Interviewer: Which surface of the target, a DUF551 domain-containing protein, does this antibody Fv cover?

The target is: MINRIKLEHILEYARQQRHIGQHCKIPPGDMVEIMEIAMRKAGNSPVTPDGWISCSERMPEKYDFDIWVFSPSRGVLDGLQWDGSMFTDDEYQFVIHDATHWMRKVYPAAPQQDGE

The starting antibody is: VH: QVQLVESGGGVVRPGRSLRLSCAASGFTFSSRDMNWVRQAPGKGLEWVAYISKDGSEKYYRDSVKGRFTISRDDSKNTLYLQMNSLRTEDTAVYYCARDASFYIIFAEANVIINVWGLGTTVTVSS VL: DIVMTQSPLSLSVTPGEPASISCRSSQSLVDDFGNNFLDWYLQKPGHSPQLLIYLASDRLSGVPDRFSGSGSGTEYTLKISRVEAEDVGVYYCMQNSQWPPTFGQGTKLEIK

Structure prediction before any mutation:
């Protein structure tokens, strides 16, 4: 369930890189997670993604949209920020009241161009 | 102020073509998935087409597939609907419709329309 | 396609009284997390539609709390606890569980 999110996100990144003719760079942590997802499909052991931070422990930086937000009633959510008082979208139209965890998004690095 | 303004509607005979435009303002157009939704006179709402924010995914209702093409030009903040081989049953008000930036990662369709345009009228009659 | 069936198709309500609108889907709209992929829209006379409720039960910011959504699986309800004159129009449910998104037929709400 939750672990499929990273696989689908990585797949979308890989499709985008293929479309523009670039090679994918996948950090070692993401490669391990892909292999754990693949092993779960071959077996029955659940694997919980690393890196979730409890909202009771600490909140994300204000106004940061580079986060995944977990809600027990909704699952993993995109497009939200912590504004100091609530998880909401960029236009303050959608509010999530039961978020329990968050984590920083791990984006595959952009293809590195020579001459950096 | 977030706004969507459609244009390009009109009265045409069956078999003809029209191109609808939707001018977006007050938000970052390139960051939003977009839809067309239509409403025949005296009838309910009917979803027509979708395009993802990067333009890589498009979906159509079956009755327009192959005849209609959704597209976007982010440099002009404009959504388009090219309507070919028009039929009388295509007669409707056509709304430009913007999805929320809020997204459930596992959702298949996840079309949550939080901004609607004013509508443009297409009449297909002989 | 998932067929959405609304009832009643028309409703006449005395101001201050409650109203209830039902929406039934031909397939379950719920996912493994319990999300119910059903939204409610209102189209006021002469206006474009507006979103009221998303994911069956969550109000968009600015929507009065007299509006509430509930339901799961294949049966969903929009309730208005005390109808006001500004609530008149046509209410549509829409599923966004799978492609294509589909609307119910609409329920016209009028004031007596």
């Amino acid at each position: 369930m939750i672990n499929r999110i990273k696989l689908e996100h990585i797949l979308e990144y890989a499709r985008q890189q293929r479309h523009i003719g670039q090679h994918c760079k996948i950090p070692p942590g993401d490669m391990v997670e892909i292999m754990e997802i693949a092993m779960r499909k071959a077996g029955n052991s659940p694997v919980t993604p690393d890196g979730w931070i409890s909202c009771s422990e600490r909140m994300p930086e204000k106004y940061d949209f580079d986060i995944w937000v977990f809600s027990p009633s909704r699952g993993v959510l995109d497009g939200l920020q912590w504004d100091g008082s609530m998880f909401t979208d960029d236009e303050y139209q959608f509010v999530i009241h039961d978020a329990t965890h968050w984590m920083r998004k791990v984006y595959p690095a952009a293809p590195q161009q020579d001459g950096e | 102020q977030v706004q969507l303004v459609e244009s390009g509607g009109g009265v045409v005979r069956p078999g003809r073509s029209l191109r609808l435009s939707c001018a977006a303002s007050g938000f970052t157009f390139s960051s939003r998935d977009m839809n067309w939704v239509r409403q025949a006179p005296g009838k309910g709402l009917e979803w027509v087409a979708y395009i993802s924010k990067d333009g890589s995914e498009k979906y159509y209702r079956d009755s327009v597939k192959g005849r209609f093409t959704i597209s976007r030009d982010d440099s002009k903040n404009t959504l388009y609907l090219q309507m070919n081989s028009l039929r009388t049953e295509d007669t409707a008000v056509y709304y430009c419709a913007r999805d929320a930036s809020f997204y459930i990662i596992f959702a298949e369709a996840n079309v949550i329309i939080n901004v609607w345009g004013l509508g443009t009228t297409v009449t297909v009659s002989s | 396609d998932i067929v959405m069936t609304q009832s009643p198709l028309s409703l006449s309500v005395t101001p201050g009284e409650p109203a209830s609108i039902s929406c039934r889907s031909s397939q379950s709209l719920v996912d493994d997390f319990g999300n119910n992929f059903l939204d409610w829209y209102l189209q006021k006379p002469g206006h474009s539609p507006q979103l009221l409720i998303y994911l069956a039960s969550d109000r968009l910011s600015g929507v009065p709390d007299r509006f509430s959504g509930s339901g799961s699986g294949t049966e969903y309800t929009l309730k208005i606890s005390r109808v006001e004159a500004e609530d008149v129009g046509v209410y549509y449910c829409m599923q966004n569980s799978q492609w294509p998104p589909t609307f119910g037929q609409g329920t016209k709400l009028e004031i007596k």

Designer: A patch of strands and loops, where hydrophobic Trp68, Val76, Leu77 and Phe94 lie alongside charged Arg74, Asp90 and Glu91. Target residues have no prefix; H: and L: mark the antibody's heavy and light chains, each numbered sequentially. All structures and effects on binding here are computational predictions, not measurements.

Interviewer: Is binding worse or better with H:Arg98→Thr and H:Ile112→Glu?

Designer: Far worse, by prediction. In CDR-H3, the arginine forms a salt bridge with Glu91 and the isoleucine rests against Phe94. The variant cannot be placed reliably. Losing the bridge and putting a charge beside an aromatic ring could both hurt. The starting design remains the template, the best so far.

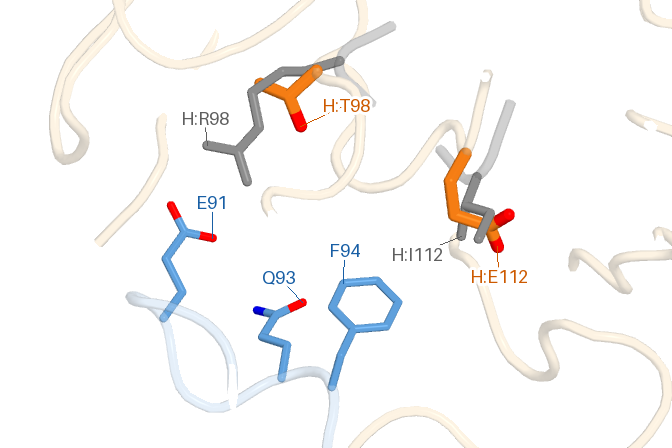
H:Arg98→Thr and H:Ile112→Glu near Glu91 and Phe94, with old side chains gray, new ones orange and target residues blue. Dashes in these pictures mark polar contacts in a single prediction; the text follows the consensus of the predictions, so the two can differ.

Interviewer: Are H:Phe102→Met and H:Ile104→Leu worth making?

Designer: Not for binding; no change is expected. In CDR-H3, methionine reaches Leu77, Leu80, Phe94 and Ile96 as phenylalanine does, and leucine keeps isoleucine's contact with Leu77. These hydrophobic side chains seem to do equivalent work.

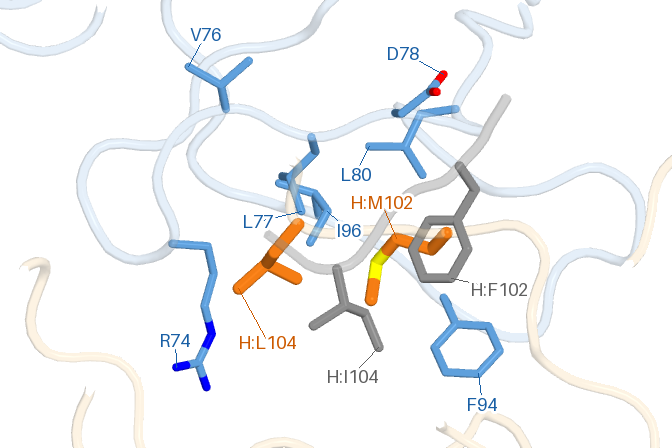
H:Phe102→Met and H:Ile104→Leu with Leu77, Leu80, Phe94 and Ile96.

Interviewer: What would you expect from H:Phe106→His with L:Leu55→Asp?

Designer: Predicted binding stays about the same. In CDR-H3, histidine grazes Arg74, where phenylalanine has no consistent partner. In CDR-L2, aspartate trades leucine's packing and backbone hydrogen bond with Arg74 for a salt bridge, perhaps an even exchange.

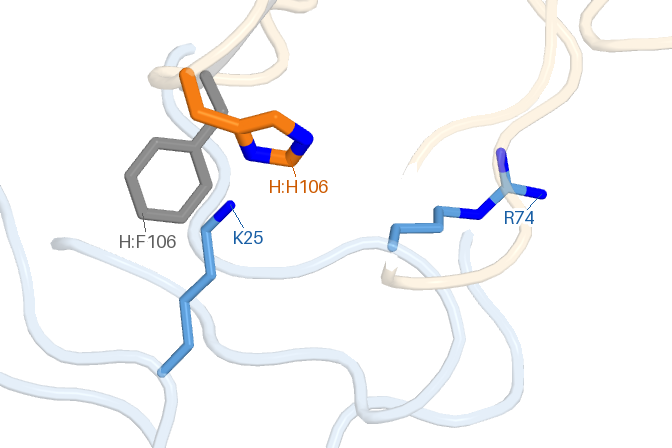
H:Phe106→His near Lys25 and Arg74, with the old binder overlaid on the new pose.

Interviewer: Any binding penalty from H:Ser56→Arg and L:Asp32→Gly?

Designer: None predicted, and no bonus either. The pose shifts, but the CDR-H2 position holds no lasting contact with either side chain. In CDR-L1, an unengaged aspartate gives way to a glycine that only brushes Lys25.

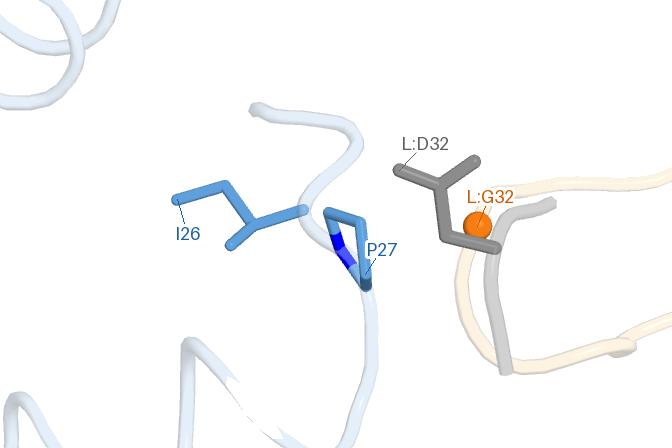
L:Asp32→Gly near Ile26 and Pro27, with the old binder overlaid on the new pose.

Interviewer: Is L:Asp32→Tyr better or worse?

Designer: Neither, in the prediction. The antibody sits differently, yet the large ring finds no more of a stable partner than aspartate does.

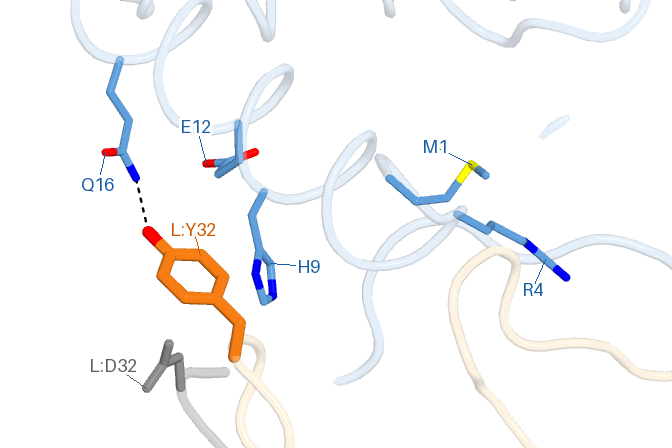
L:Asp32→Tyr with Arg4, His9, Glu12 and Gln16.

Interviewer: Is there a case for L:Ser61→His?

Designer: Not for binding, which is expected to hold level. This CDR-L2 position loses serine's side-chain hydrogen bonds to the backbone of Tyr92 and Gln93. It keeps its packing and backbone-to-backbone bond with Gln93, which may be enough.

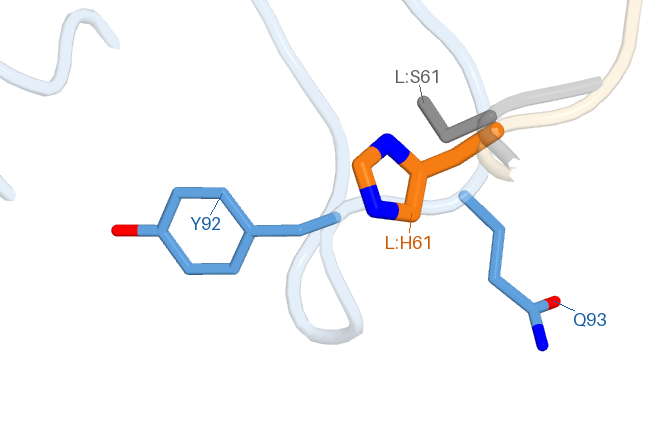
L:Ser61→His beside Tyr92 and Gln93, with the old binder overlaid on the new pose.

Interviewer: What should H:Ile105→Pro with L:Asp32→Phe do to binding?

Designer: Weaken it, the prediction says, and no dependable pose emerges. The CDR-H3 isoleucine touches Trp68, Val76 and Asp78 and bonds backbone to backbone with Val76. Proline lacks an amide hydrogen and restricts the backbone, so it could disrupt that pairing. L:Asp32 has no regular partner to lose, though the two effects aren't separated.

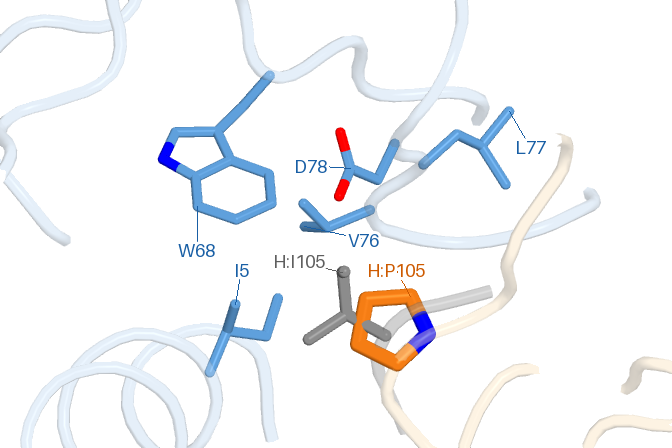
H:Ile105→Pro near Trp68, Val76 and Asp78, with the variant overlaid on the earlier pose.

Interviewer: Does H:Asp54→Ser cost anything?

Designer: No cost is predicted, and no gain. Neither side chain at this CDR-H2 position engages the target consistently. Elsewhere, L:Asp32 comes against Lys25 without evident benefit.

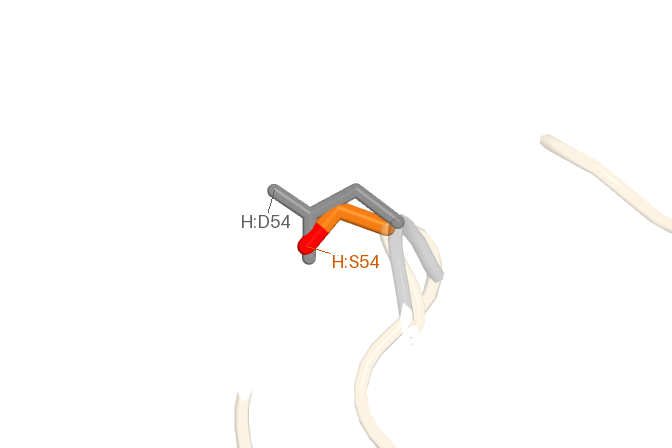
H:Asp54→Ser, with the old binder overlaid on the new pose and no target residue near enough to draw.

Interviewer: Worse or better with H:Ile105→Val?

Designer: Better, as modelled. Valine keeps the packing against Trp68 and Val76 and the backbone bond, while touching Leu77 in place of Asp78. H:Tyr103 now lies against Asp78. Valine is still beta-branched, which suits strand pairing, and being one carbon smaller may let the loop settle more snugly. This variant becomes the template.

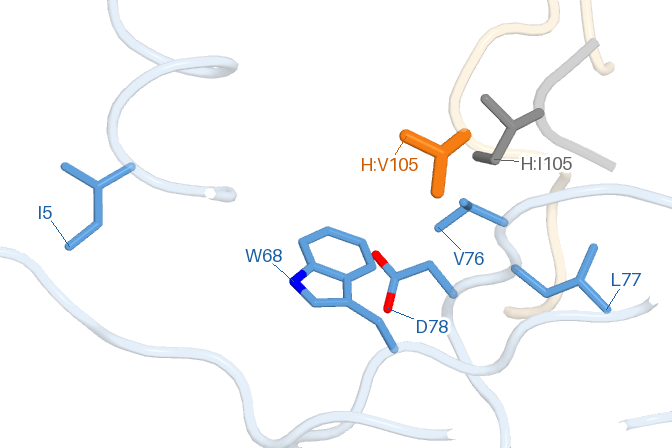
H:Ile105→Val with Trp68, Val76, Leu77 and Asp78.

Interviewer: Is H:Phe106→Leu worth adding?

Designer: Not for binding; no change is expected. In this template the ring only skims Ile37 and Val76, and leucine makes no lasting contact, so there seems little to lose.

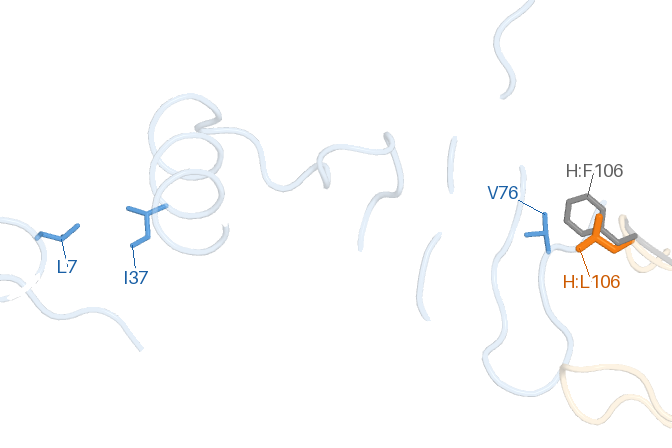
H:Phe106→Leu near Leu7, Ile37 and Val76.

Interviewer: What do you expect of H:Phe102→Trp?

Designer: Probably no effect on modelled binding. The pose shifts, and the larger ring keeps Leu80 and Phe94, gains Gly79, and gives up Leu77 and Ile96. The extra bulk appears to relocate the packing without improving it.

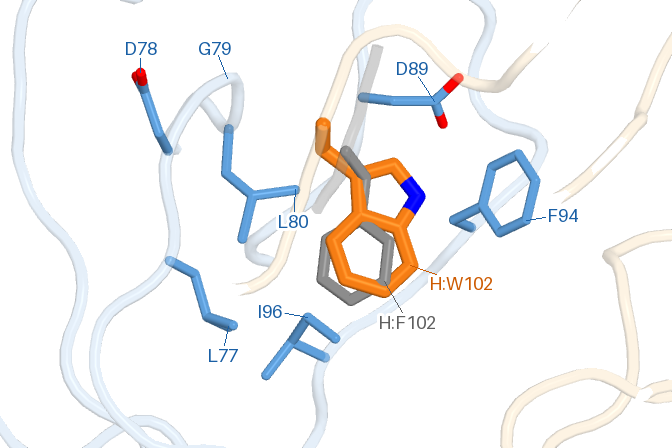
H:Phe102→Trp among Leu77, Gly79, Leu80, Phe94 and Ile96, with the old binder overlaid on the new pose.

Interviewer: Any penalty from H:Ile104→Phe?

Designer: Yes, a predicted penalty. Phenylalanine keeps Leu77 and also reaches Arg74, but the antibody moves. H:Phe106 gains Val76, while H:Phe102 loses Ile96 and picks up Gly79. Since leucine is tolerated here, the rigid ring may be displacing the loop from a better fit. The template keeps isoleucine.

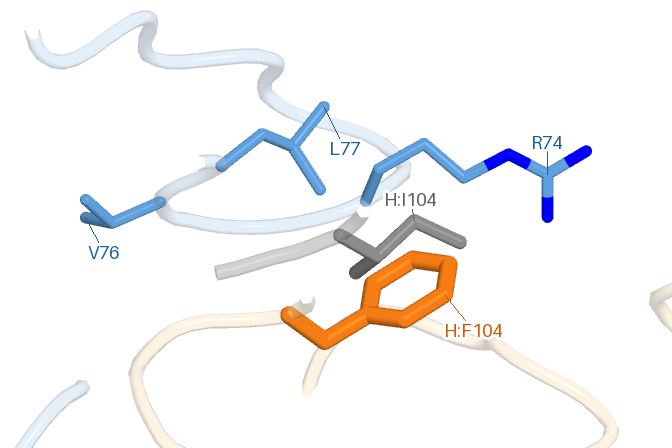
H:Ile104→Phe beside Arg74, Val76 and Leu77.

Interviewer: Does L:Arg59→Gly help or hurt?

Designer: Neither; predicted binding is unchanged. Although its CDR-L2 neighbours touch the target, this position has no persistent contact as arginine or glycine.

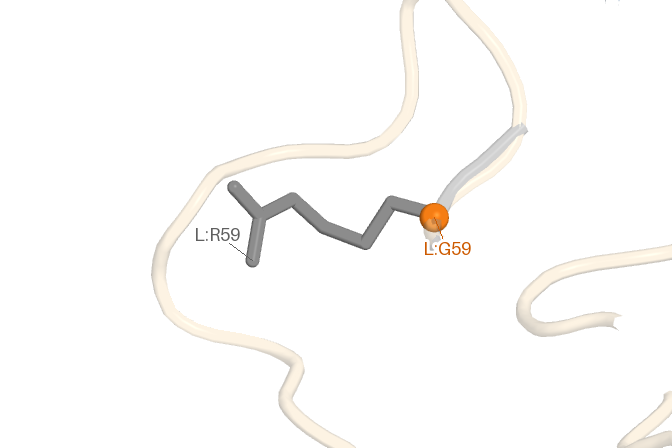
L:Arg59→Gly, with the old binder overlaid on the new pose and no target residue near enough to draw.

Interviewer: Would H:Tyr59→Glu with H:Asn114→Trp be worthwhile?

Designer: Not for binding, which is computed to stay level. Glutamate drops a faint CDR-H2 contact with Arg18, and tryptophan in CDR-H3 meets Gln93 instead of Phe94. As the pose shifts, H:Ser101 switches its hydrogen bond from Asp90 to Asp89 and H:Phe106 gains Val76, while H:Ala100 loses Phe94 and H:Phe102 loses Leu77. The gains and losses may cancel.

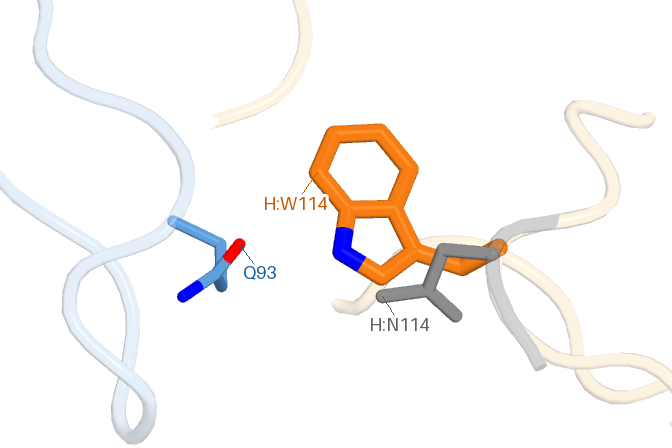
H:Asn114→Trp beside Gln93, with the old binder overlaid on the new pose.

Interviewer: What would H:Tyr103→Lys and H:Ile112→Leu do to binding?

Designer: Probably strengthen it, by prediction. Lysine keeps the backbone pairing with Asp78 but loses tyrosine's other hydrogen bonding and packing there. Its charge may suit this acidic area, though no salt bridge appears. Leucine stays against Phe94. Nearby, H:Ser101 gains a hydrogen bond to the Gly79 backbone and H:Asn114 gains one to Glu91, suggesting a better-seated loop. Neither replacement can be credited alone, and both enter the template.

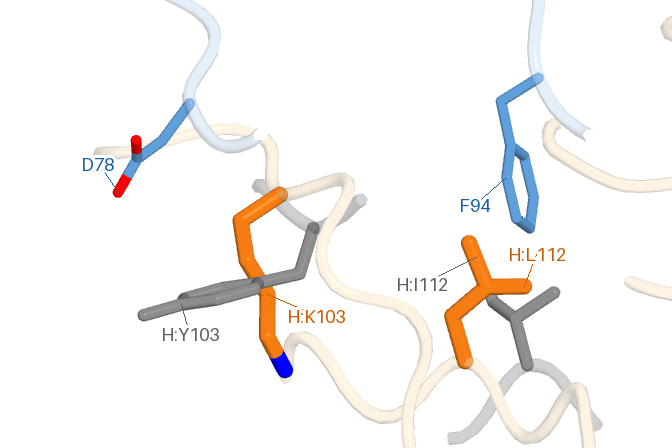
H:Tyr103→Lys and H:Ile112→Leu with Asp78 and Phe94.

Interviewer: Is there a penalty for H:Arg32→Lys?

Designer: None expected, nor a bonus. Arginine in CDR-H1 forms salt bridges with Asp90 and Glu91, lysine only with Asp90. Hydrogen bonds from H:Ser101 to Gly79 and Asp90, and from H:Asn114 to Glu91, also disappear. The contacts don't explain why this is tolerated.

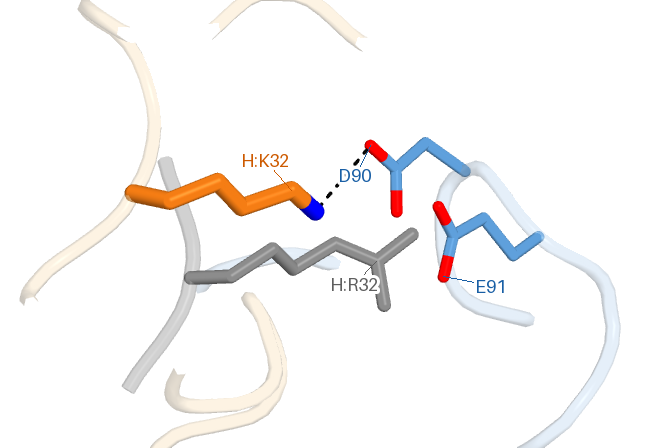
H:Arg32→Lys beside Asp90 and Glu91.

Interviewer: Is binding worse or better with H:Val105→Ile and H:Asn114→Ser?

Designer: Worse, as predicted. Isoleucine keeps valine's contacts with Trp68, Val76, Leu77 and Asp78. Serine still touches Phe94 but loses asparagine's hydrogen bonds to Glu91 and Gln93, while L:Phe33 gains Pro28. Serine's shorter reach may matter, as may undoing the favorable valine. The template stands.

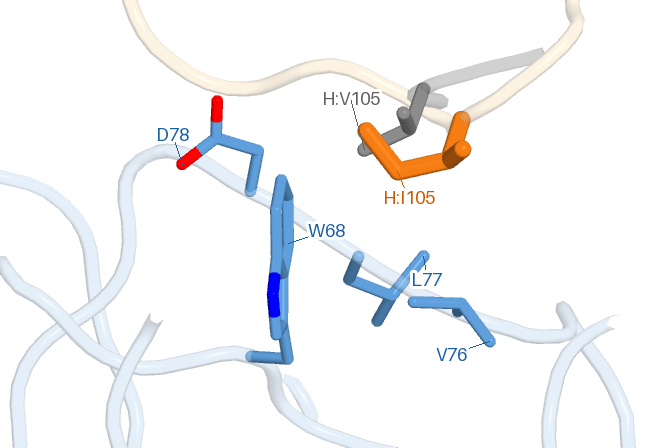
H:Val105→Ile with Trp68, Val76, Leu77 and Asp78, with the old binder overlaid on the new pose.

Interviewer: Which design is best overall?

Designer: The one carrying H:Tyr103→Lys, H:Ile105→Val and H:Ile112→Leu. Its predicted binding is far better than the starting design's, with moderate confidence in the modelled interface.

Its sequence is: VH: QVQLVESGGGVVRPGRSLRLSCAASGFTFSSRDMNWVRQAPGKGLEWVAYISKDGSEKYYRDSVKGRFTISRDDSKNTLYLQMNSLRTEDTAVYYCARDASFKIVFAEANVLINVWGLGTTVTVSS VL: DIVMTQSPLSLSVTPGEPASISCRSSQSLVDDFGNNFLDWYLQKPGHSPQLLIYLASDRLSGVPDRFSGSGSGTEYTLKISRVEAEDVGVYYCMQNSQWPPTFGQGTKLEIK

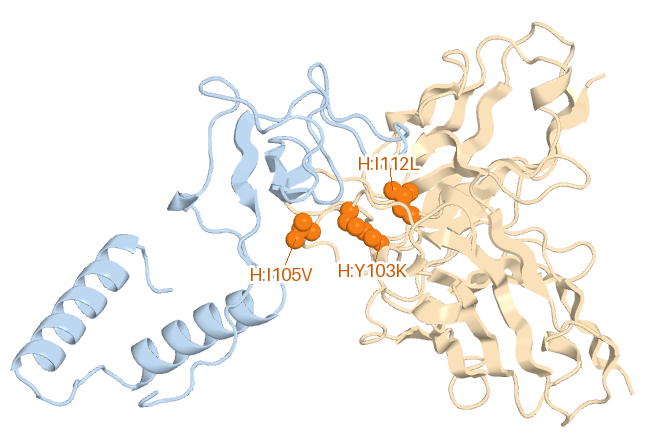
The final complex, with the target pale blue, the binder pale orange and side chains that differ from the start as orange spheres.

Interviewer: What does this target want from a binder?

Designer: The predictions favor a CDR-H3 that pairs its backbone with Val76 and Asp78 and covers the adjoining hydrophobic patch. That means compact valine at H:105, an aliphatic side chain at H:104 and a sizeable hydrophobic one at H:102. Lysine at H:103 and leucine at H:112, against Phe94, are favored together.

Around that core, the preferred design sets H:Arg32 and H:Arg98 against the acidic loop, with lysine acceptable at H:32, and H:Asn114 bonds to Glu91 and Gln93. The light chain surrounds Arg74 with L:Phe33, L:Asn35 and L:Asp58, and helps cover Phe94.

The predictions argue against phenylalanine at H:104. On the less certain evidence of paired replacements, they also discourage proline at H:105, isoleucine there combined with serine at H:114, and removing H:Arg98 while placing an acid beside Phe94.